# An antibody Fv against a DUF4326 domain

The surface this antibody covers consists of a loop rich in basic and hydrophobic side chains and a neighbouring short helix. It belongs to a DUF4326 domain-containing protein from Alphaproteobacteria. Every structure and binding outcome here is a computational prediction, and none comes from an assay.

Target: MGEPIRMQRKRTPGWKMPPNTVSVTRPGKWGNPLRVGMWKDFTAADAVRQYQAWLDRDPAVRSYENCFGKPPSCEEIRAELGGKNLACWCALDQPCHADVLLELANRPSAPEPQHNGERR

Starting design: VH: QVQLPESGPRLVKPSETLSLTCSVSGESISINYYSWTWIRQHPGKGLEWIGNIYYNGDTNYSPSLKTRLTISIDTSKNQFYLRLNSATAADTAVYYCARKTTYFDDESGLLTKIDVWGQGTTVTVSS VL: DIVMTQSPLSLPVTPGEPASISCRSSQSLQLFPGVNFLDWYLQKPGQSPQLLIYLASKRASGVPDRFSGSGSGTYFTLKISRVEAEDVGVYYCMQSLENPYTFGQGTKVEIK

Backbone model:
């Protein structure tokens, strides 16, 4: 049918998780430990940036692994989330860590360096 | 309810391998927000974290022990293990297995704690 | 390694009185505002350690209200508002921010 999409979970009576959809909310391994508003001016975009840094194992946030555990690997992300819609509570017009997971889960498995970009 | 009995030889000769088993009862070891932990207590020196393992086999080791240390897991037996090669008298201690829980809650954010401990087993390294 | 230093190392107490134990770390344990990776444990005589406080100030399940934790950064305090006879043992602080996790030396709390 179409490419996997990010979806918003609803609390309305009768709403059900669509088929081929995985929840990426807390609690669970796909949840973002960083929460909007943890301190003044910590935005949804900040939470997503910190989530990305954790997934990338950025040295500036190495302590995240000791505190939150190792991030999911790219292989785990592809295997468990590839081809699936990702659902979270976040409004669709707001940044969400589900967007990061969606991109990584459906990224082509083999790079094409010769024609996408010059070797630099 | 959840119990973590440790088992293995109580006397180990120097240069031999110290091997312990932690048997997890009352729940499955295959839960992604747990890390299964070894901690030891030397006579008169307090507590020392050794390392941990996740259900998928991922490990973290104390740097001071890393070259001699192996932690492994067998999810079909609901057990995880400690092996410490080339034992010396300095490895004489009470060894605990423990469960660390890391859980992300939408309301409170992070919950991370070592909340279940085994009873401990004394291992003596002596000729 | 992050060094954890407890004070005092020995704390005689009278039942019904308050008690306070401090813990200092050689580096900040604060990852975000209000989130400090500092735990407190009690090891009663002949027993395994048991968790009292996690993330500096959160009481573990089943831990009485007389126990409270506070502090941030590099200085933390465990308080017992009214000591009971069952509170004797060795108290440890532990940081879980960086590998290896490290404990303080322990504070022995005993009656009288």
């Amino acid at each position: 049918m179409g490419e996997p999409i990010r979806m918003q979970r609803k609390r309305t009576p009768g709403w059900k998780m669509p088929p081929n959809t995985v929840s990426v909310t807390r609690p669970g391994k796909w949840g973002n430990p960083l929460r909007v508003g943890m301190w003044k001016d910590f935005t949804a975009a900040d939470a997503v940036r910190q989530y990305q840094a954790w997934l990338d194992r950025d040295p500036a946030v190495r302590s995240y692994e000791n505190c939150f555990g190792k991030p999911p690997s790219c292989e785990e992300i592809r295997a468990e989330l590839g081809g699936k819609n990702l659902a979270c509570w976040c409004a669709l017009d707001q940044p969400c860590h589900a967007d990061v997971l969606l991109e990584l889960a459906n990224r082509p498995s083999a790079p094409e360096p010769q024609h996408n970009g010059e070797r630099r | 309810q959840v119990q973590l009995p440790e088992s293995g030889p109580r006397l180990v000769k120097p240069s031999e391998t110290l091997s312990l088993t932690c048997s997890v009862s009352g729940e499955s070891i295959s839960i992604n927000y747990y890390s299964w932990t070894w901690i030891r207590q030397h006579p008169g020196k307090g507590l020392e974290w050794i390392g941990n393992i996740y259900y998928n086999g991922d490990t973290n080791y104390s740097p001071s022990l890393k070259t001699r240390l192996t932690i492994s897991i067998d999810t079909s037996k609901n057990q995880f293990y400690l092996r410490l090669n080339s034992a010396t008298a300095a490895d004489t201690a009470v060894y605990y297995c423990a469960r660390k829980t890391t859980y992300f809650d939408d309301e409170s954010g992070l919950l991370t704690k070592i909340d279940v401990w085994g009873q401990g087993t004394t291992v003596t390294v002596s000729s | 390694d992050i060094v954890m230093t407890q004070s005092p190392l020995s704390l005689p107490v009278t039942p019904g009185e308050p008690a306070s134990i401090s813990c200092r770390s050689s580096q900040s344990l604060q990852l975000f505002p209000g989130v400090n990776f500092l735990d407190w444990y009690l090891q009663k005589p002949g027993q395994s350690p048991q968790l009292l406080i996690y993330l500096a100030s959160k009481r573990a399940s089943g831990v009485p209200d007389r126990f409270s934790g506070s502090g941030s950064g590099t200085y933390f305090t465990l308080k017992i508002s009214r000591v009971e006879a069952e509170d004797v043992g060795v108290y440890y602080c532990m940081q879980s921010l960086e590998n290896p996790y490290t404990f303080g030396q322990g504070t022995k709390v005993e009656i009288k």

Numbering runs sequentially along each chain. Binder residues carry VH or VL, and residues without a prefix are the target's. Each candidate is compared with its parent, the best design so far.

At the start, CDR-H3 lies against R26, P27, P33 and F68, while CDR-H2 reaches K29, G69 and K70. CDR-L1 covers a hydrophobic patch that includes M38, W39, Y64 and C67. Both chains hydrogen-bond to N66.

## CDR-H3 and the R26 loop

Is predicted binding lower or higher after VH F104Y and VH D106Q together? Lower. In the parent, VH F104 rests against R26 and P33, and VH D106 forms a salt bridge with R26. The candidate adds a hydroxyl to the ring and removes the negative charge, and it cannot be placed reliably on the target. Either substitution could be responsible.

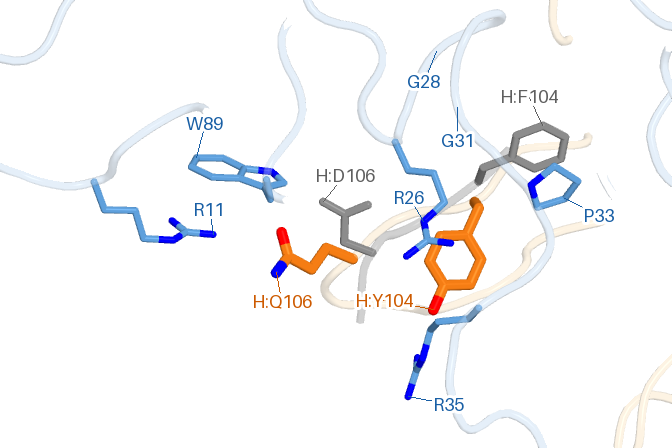
VH F104Y and VH D106Q overlaid on the parent's pose near R26, P33 and R35, with old side chains gray, new ones orange and target residues blue. Only one of the repeated predictions is pictured each time, with dashes for its possible hydrogen bonds; the text counts only contacts that most of the models share.

Would leaving VH D106S off the panel mean missing a better binder? No, predicted binding declines. Serine is too short and lacks the charge to replace the salt bridge with R26, and again no dependable pose emerges. With aspartate changed alone, the result suggests that this charge pairing helps hold CDR-H3 in place.

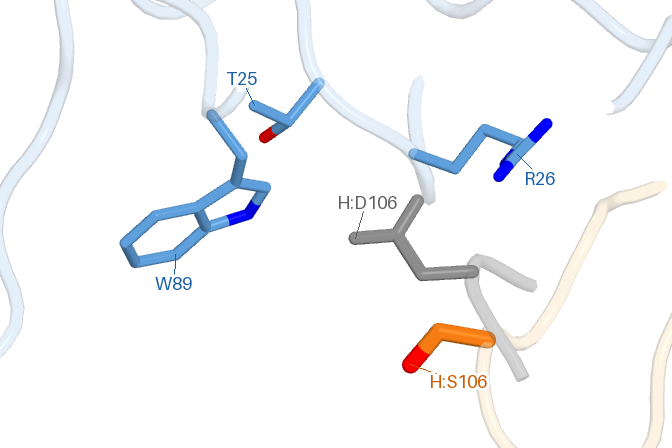
VH D106S overlaid on the parent's pose beside T25, R26 and W89.

## The hydrophobic patch and the helix

Would VL F32Y leave the binder binding any differently from its parent? Yes, it is predicted to bind more strongly. The CDR-L1 phenylalanine touches L34, M38, W39, Y64 and F68, whereas tyrosine keeps only M38 in this model. Elsewhere, VH Y54 gains a hydrogen bond to E65, while the bonds from VH Y55 to K29 and from VL Y101 to the N66 backbone disappear. These mixed changes do not clearly explain the gain. The candidate becomes the parent.

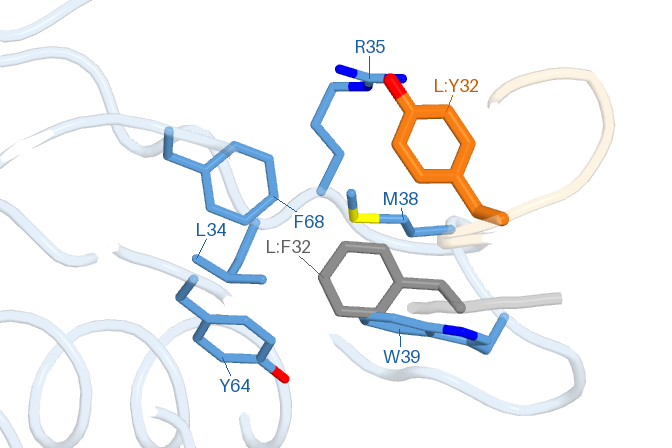
VL F32Y among L34, R35, M38, W39, Y64 and F68.

Is the VH N60H candidate expected to keep, gain or lose binding? It is likely to lose a great deal. The CDR-H2 asparagine hydrogen-bonds to E65, and with histidine the model finds no convincing placement. Histidine can also donate a hydrogen bond, so the trouble may be its bulkier ring and different geometry.

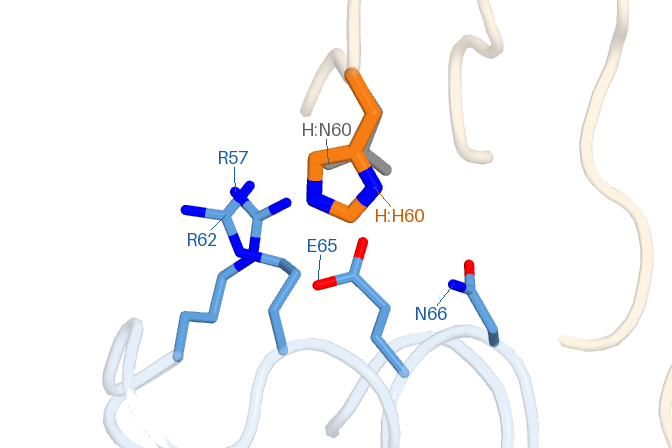
VH N60H overlaid on the parent's pose near R57, R62, E65 and N66.

Are VH D106N and VH L110F together likely to make the binder stickier? No, it is likely to be far less sticky. Asparagine keeps aspartate's shape but not its charge for R26. Phenylalanine adds bulk where VH L110 only grazes C67 and F68. The pose becomes uncertain, as it does with the earlier replacements of VH D106, though the two effects cannot be separated.

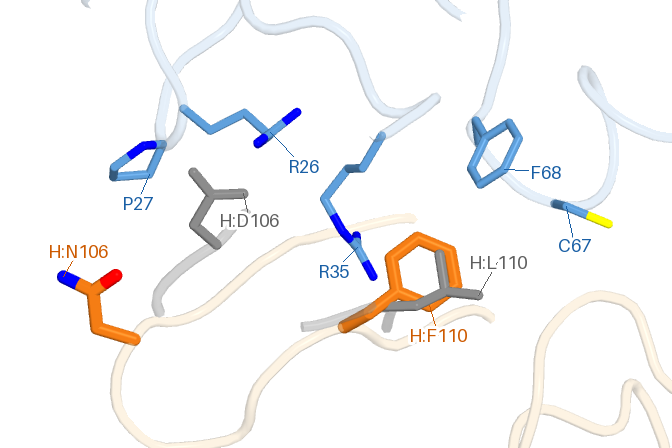
VH D106N and VH L110F overlaid on the parent's pose near R26, C67 and F68.

If we introduce VH Y54V, should we expect the binder to improve? No, expect a large decline. This CDR-H2 tyrosine hydrogen-bonds to E65 and lies against both E65 and K70. Valine has neither the reach nor the hydroxyl to do the same, which probably explains why no reliable pose is found.

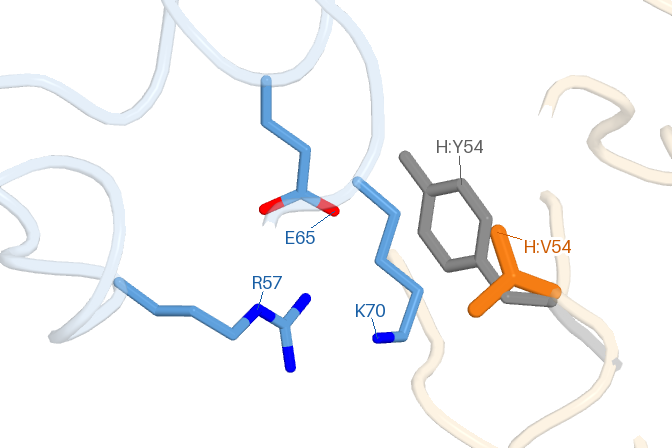
VH Y54V overlaid on the parent's pose near R57, E65 and K70.

## The CDR3 loops around N66

Is predicted binding lower or higher after VL E98N? Neither; it is essentially the same. Glutamate and asparagine alike only brush S63 and N66, so this CDR-L3 charge seems to matter little. New contacts from framework residue VH K66 to R120 and from VH T102 to C67 bring no clear benefit, and the parent stays.

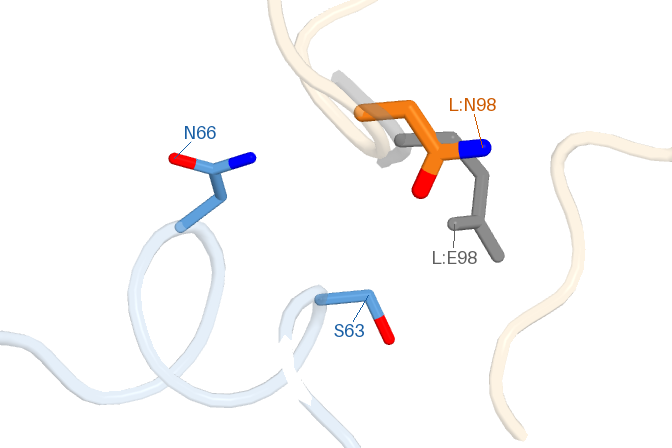
VL E98N beside S63 and N66.

Would passing over VH T102S mean missing a better binder? Yes, it is predicted to bind better. Threonine leans on F68 and G69, while serine instead hydrogen-bonds to the N66 backbone. Removing the methyl group plausibly lets the hydroxyl turn toward the main chain. VH K66 also touches R120, and the substitution is carried forward.

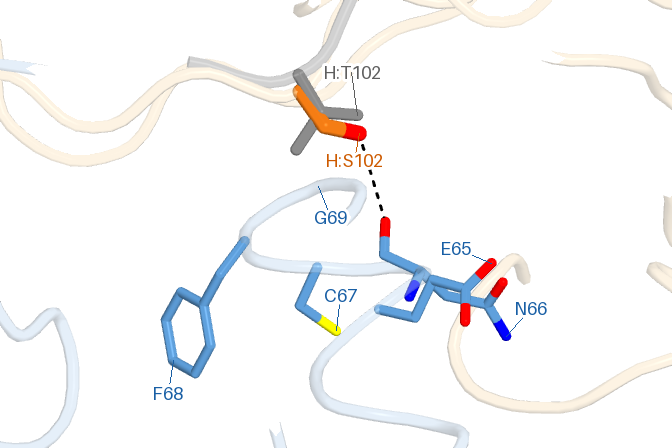
VH T102S beside N66, C67, F68 and G69.

## CDR-L1, CDR-H1 and CDR-H2 on the flanks

Would VL Y32W change how the binder holds the target? Yes, the predicted hold is weaker. Tyrosine now contacts M38, W39 and F68. Tryptophan keeps these, adds Y64 and C67, and hydrogen-bonds to Y64, but the binder shifts. VH D106 gains a salt bridge with R35, while VH D58 loses one with R57 and VH N56 leaves K70. The larger ring may improve its local fit at the expense of CDR-H2.

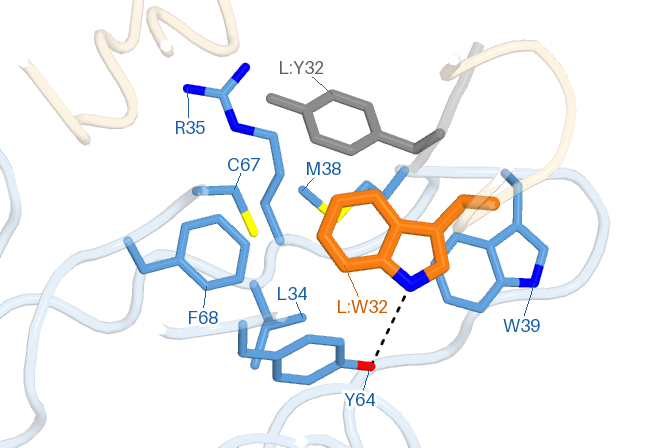
VL Y32W among M38, W39, Y64, C67 and F68.

Should the VH Y54G candidate keep, gain or lose binding? It is predicted to lose much of it. Glycine removes the side chain that meets E65 and K70, makes the loop more flexible, and yields no trustworthy pose. Together with valine, it suggests that this site needs tyrosine's ring, its hydroxyl or both.

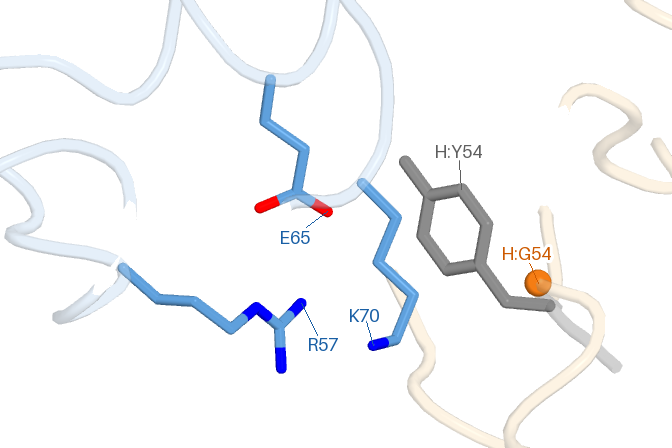
VH Y54G overlaid on the parent's pose near R57, E65 and K70.

Is VH N32F likely to make the binder stickier? Yes, it is predicted to be stickier. In CDR-H1, asparagine scarcely reaches K29, whereas phenylalanine settles against it. Lysine has a long hydrocarbon stem that can support a ring, which may account for the gain. VH S102 picks up F68, while VH D58 loses some contact with R57 and VL L31 with W39. This candidate is the new parent.

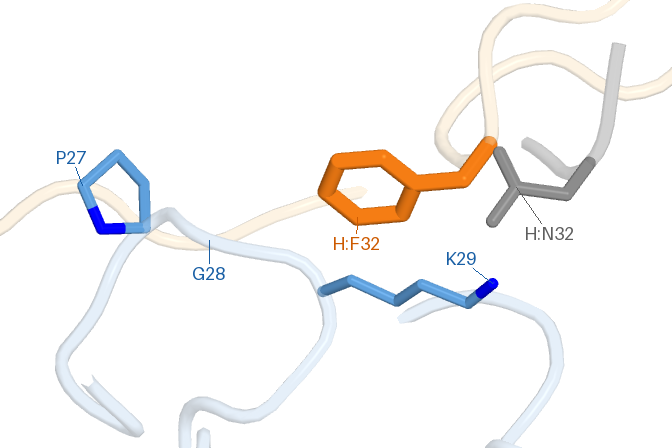
VH N32F beside P27, G28 and K29.

With VL Y32N, should we expect an improvement? No, expect a decline. In the current parent, tyrosine hydrogen-bonds to R35 as well as touching M38, W39 and F68. Asparagine retains only W39, and VH D105 loses P27. A small polar side chain apparently cannot span this patch.

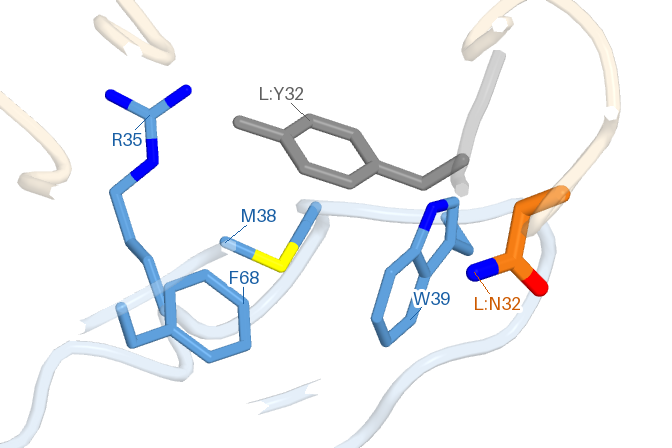
VL Y32N near R35, M38, W39 and F68.

Does VL Y32H lower or raise predicted binding? It lowers it. Histidine also keeps only W39 and loses the bond to R35. CDR-H2 gains hydrogen bonds to E76 and K70, but CDR-H3 gives up contacts with R26 and P27. A ring alone seems insufficient here, and tyrosine's length and hydroxyl probably both count.

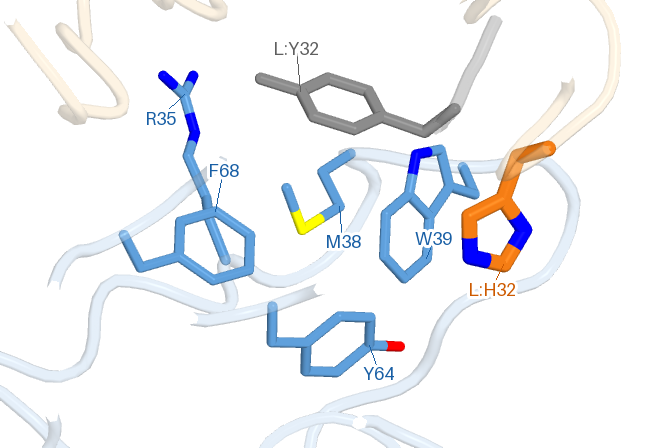
VL Y32H near R35, M38, W39, Y64 and F68.

Would dropping VH Y55W from the panel mean missing a better binder? No, predicted binding falls sharply. Tyrosine now lies against E76 and hydrogen-bonds to it, whereas tryptophan meets K29 in a shifted pose. VH Y54 and VH N60 both lose their bonds to E65, so the larger ring appears to unseat much of CDR-H2.

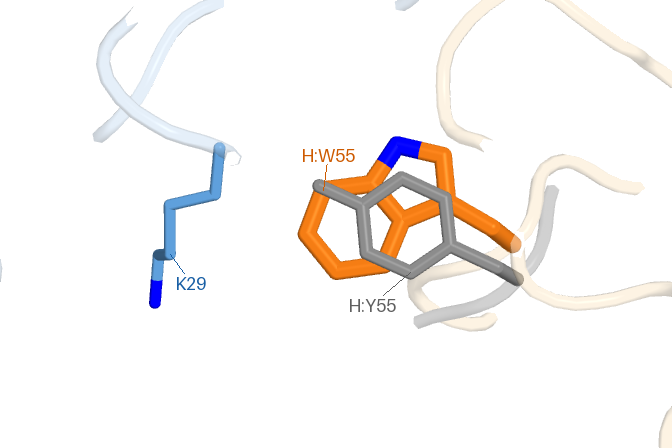
VH Y55W near K29, with the parent overlaid on the candidate's pose.

## The W39 loop and the target's tail

Would VL P33I and VL F37V together make any difference to binding? Yes, the model predicts stronger binding. Proline touches W39, while isoleucine touches both M38 and W39 and forms a main-chain hydrogen bond with M38. Unlike proline, it has a backbone NH to offer. Valine keeps phenylalanine's contact with C67 using less bulk.

VH Y103 also gains a bond to the G28 backbone, and VH S102 trades F68 for C67. The new bond to M38 is a plausible contributor, but neither substitution is tested alone. Both are carried forward.

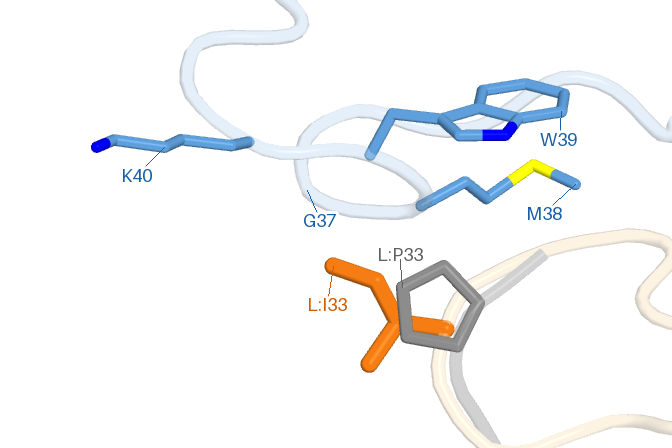
VL P33I beside G37, M38, W39 and K40.

Is a candidate with VL L31I and VL Y32W expected to keep, gain or lose binding? It is likely to lose binding. Leucine contacts S63, C67 and F68, and its backbone hydrogen-bonds to W39; isoleucine keeps only C67. Tryptophan reaches F42 and bonds to Y64 but gives up R35 and F68. The decline agrees with the earlier result for tryptophan alone, leaving isoleucine's share unknown.

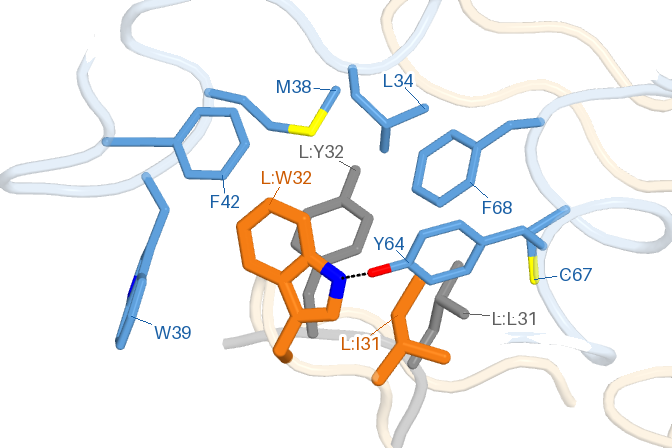
VL L31I and VL Y32W near M38, W39, F42, Y64 and C67, with the parent overlaid on the candidate's pose.

Is VH Y61F likely to make the binder stickier? No, binding is likely unchanged. Tyrosine at the edge of CDR-H2 only skims R120, and phenylalanine touches E118 instead. The hydroxyl seems dispensable beside the target's tail, and the parent stays.

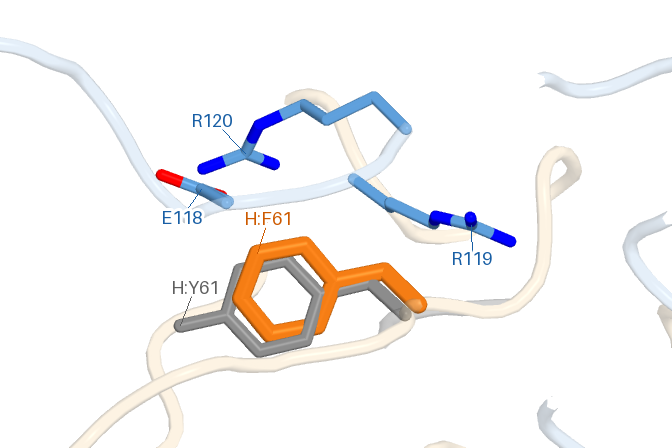
VH Y61F near E118, R119 and R120.

## What this target wants

The best design carries VH N32F and VH T102S with VL F32Y, VL P33I and VL F37V. It is predicted to bind far better than the start, and its interface is modelled with confidence.

Final design: VH: QVQLPESGPRLVKPSETLSLTCSVSGESISIFYYSWTWIRQHPGKGLEWIGNIYYNGDTNYSPSLKTRLTISIDTSKNQFYLRLNSATAADTAVYYCARKTSYFDDESGLLTKIDVWGQGTTVTVSS VL: DIVMTQSPLSLPVTPGEPASISCRSSQSLQLYIGVNVLDWYLQKPGQSPQLLIYLASKRASGVPDRFSGSGSGTYFTLKISRVEAEDVGVYYCMQSLENPYTFGQGTKVEIK

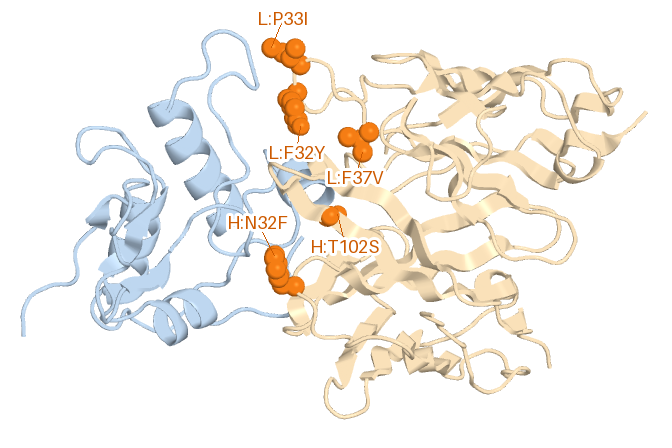
The final complex, with the target pale blue, the binder pale orange and the side chains that differ from the start as orange spheres.

In VH, the predictions favor a negative charge at D106 to meet R26, a small hydroxyl at S102 for the N66 backbone, and a hydrophobic ring at F32 against K29. They also favor keeping the CDR-H2 hydrogen bonds, with VH Y54 and VH N60 directed at E65 and VH Y55 at E76.

In VL, they favor tyrosine at position 32, long enough to cover M38, W39 and F68 and polar enough to bond to R35. Beside it, the aliphatic VL I33 and VL V37 are favored as a pair. VL E98 and VH Y61 each tolerate the substitution tried, with no clear gain.

The predictions argue against neutralizing VH D106, shrinking VH Y54, enlarging VH Y55 or VH N60, and replacing VL Y32 with a smaller polar residue or with tryptophan. A larger side chain can touch more of this target and still fare worse, so they favor a local fit that leaves the rest of the interface seated.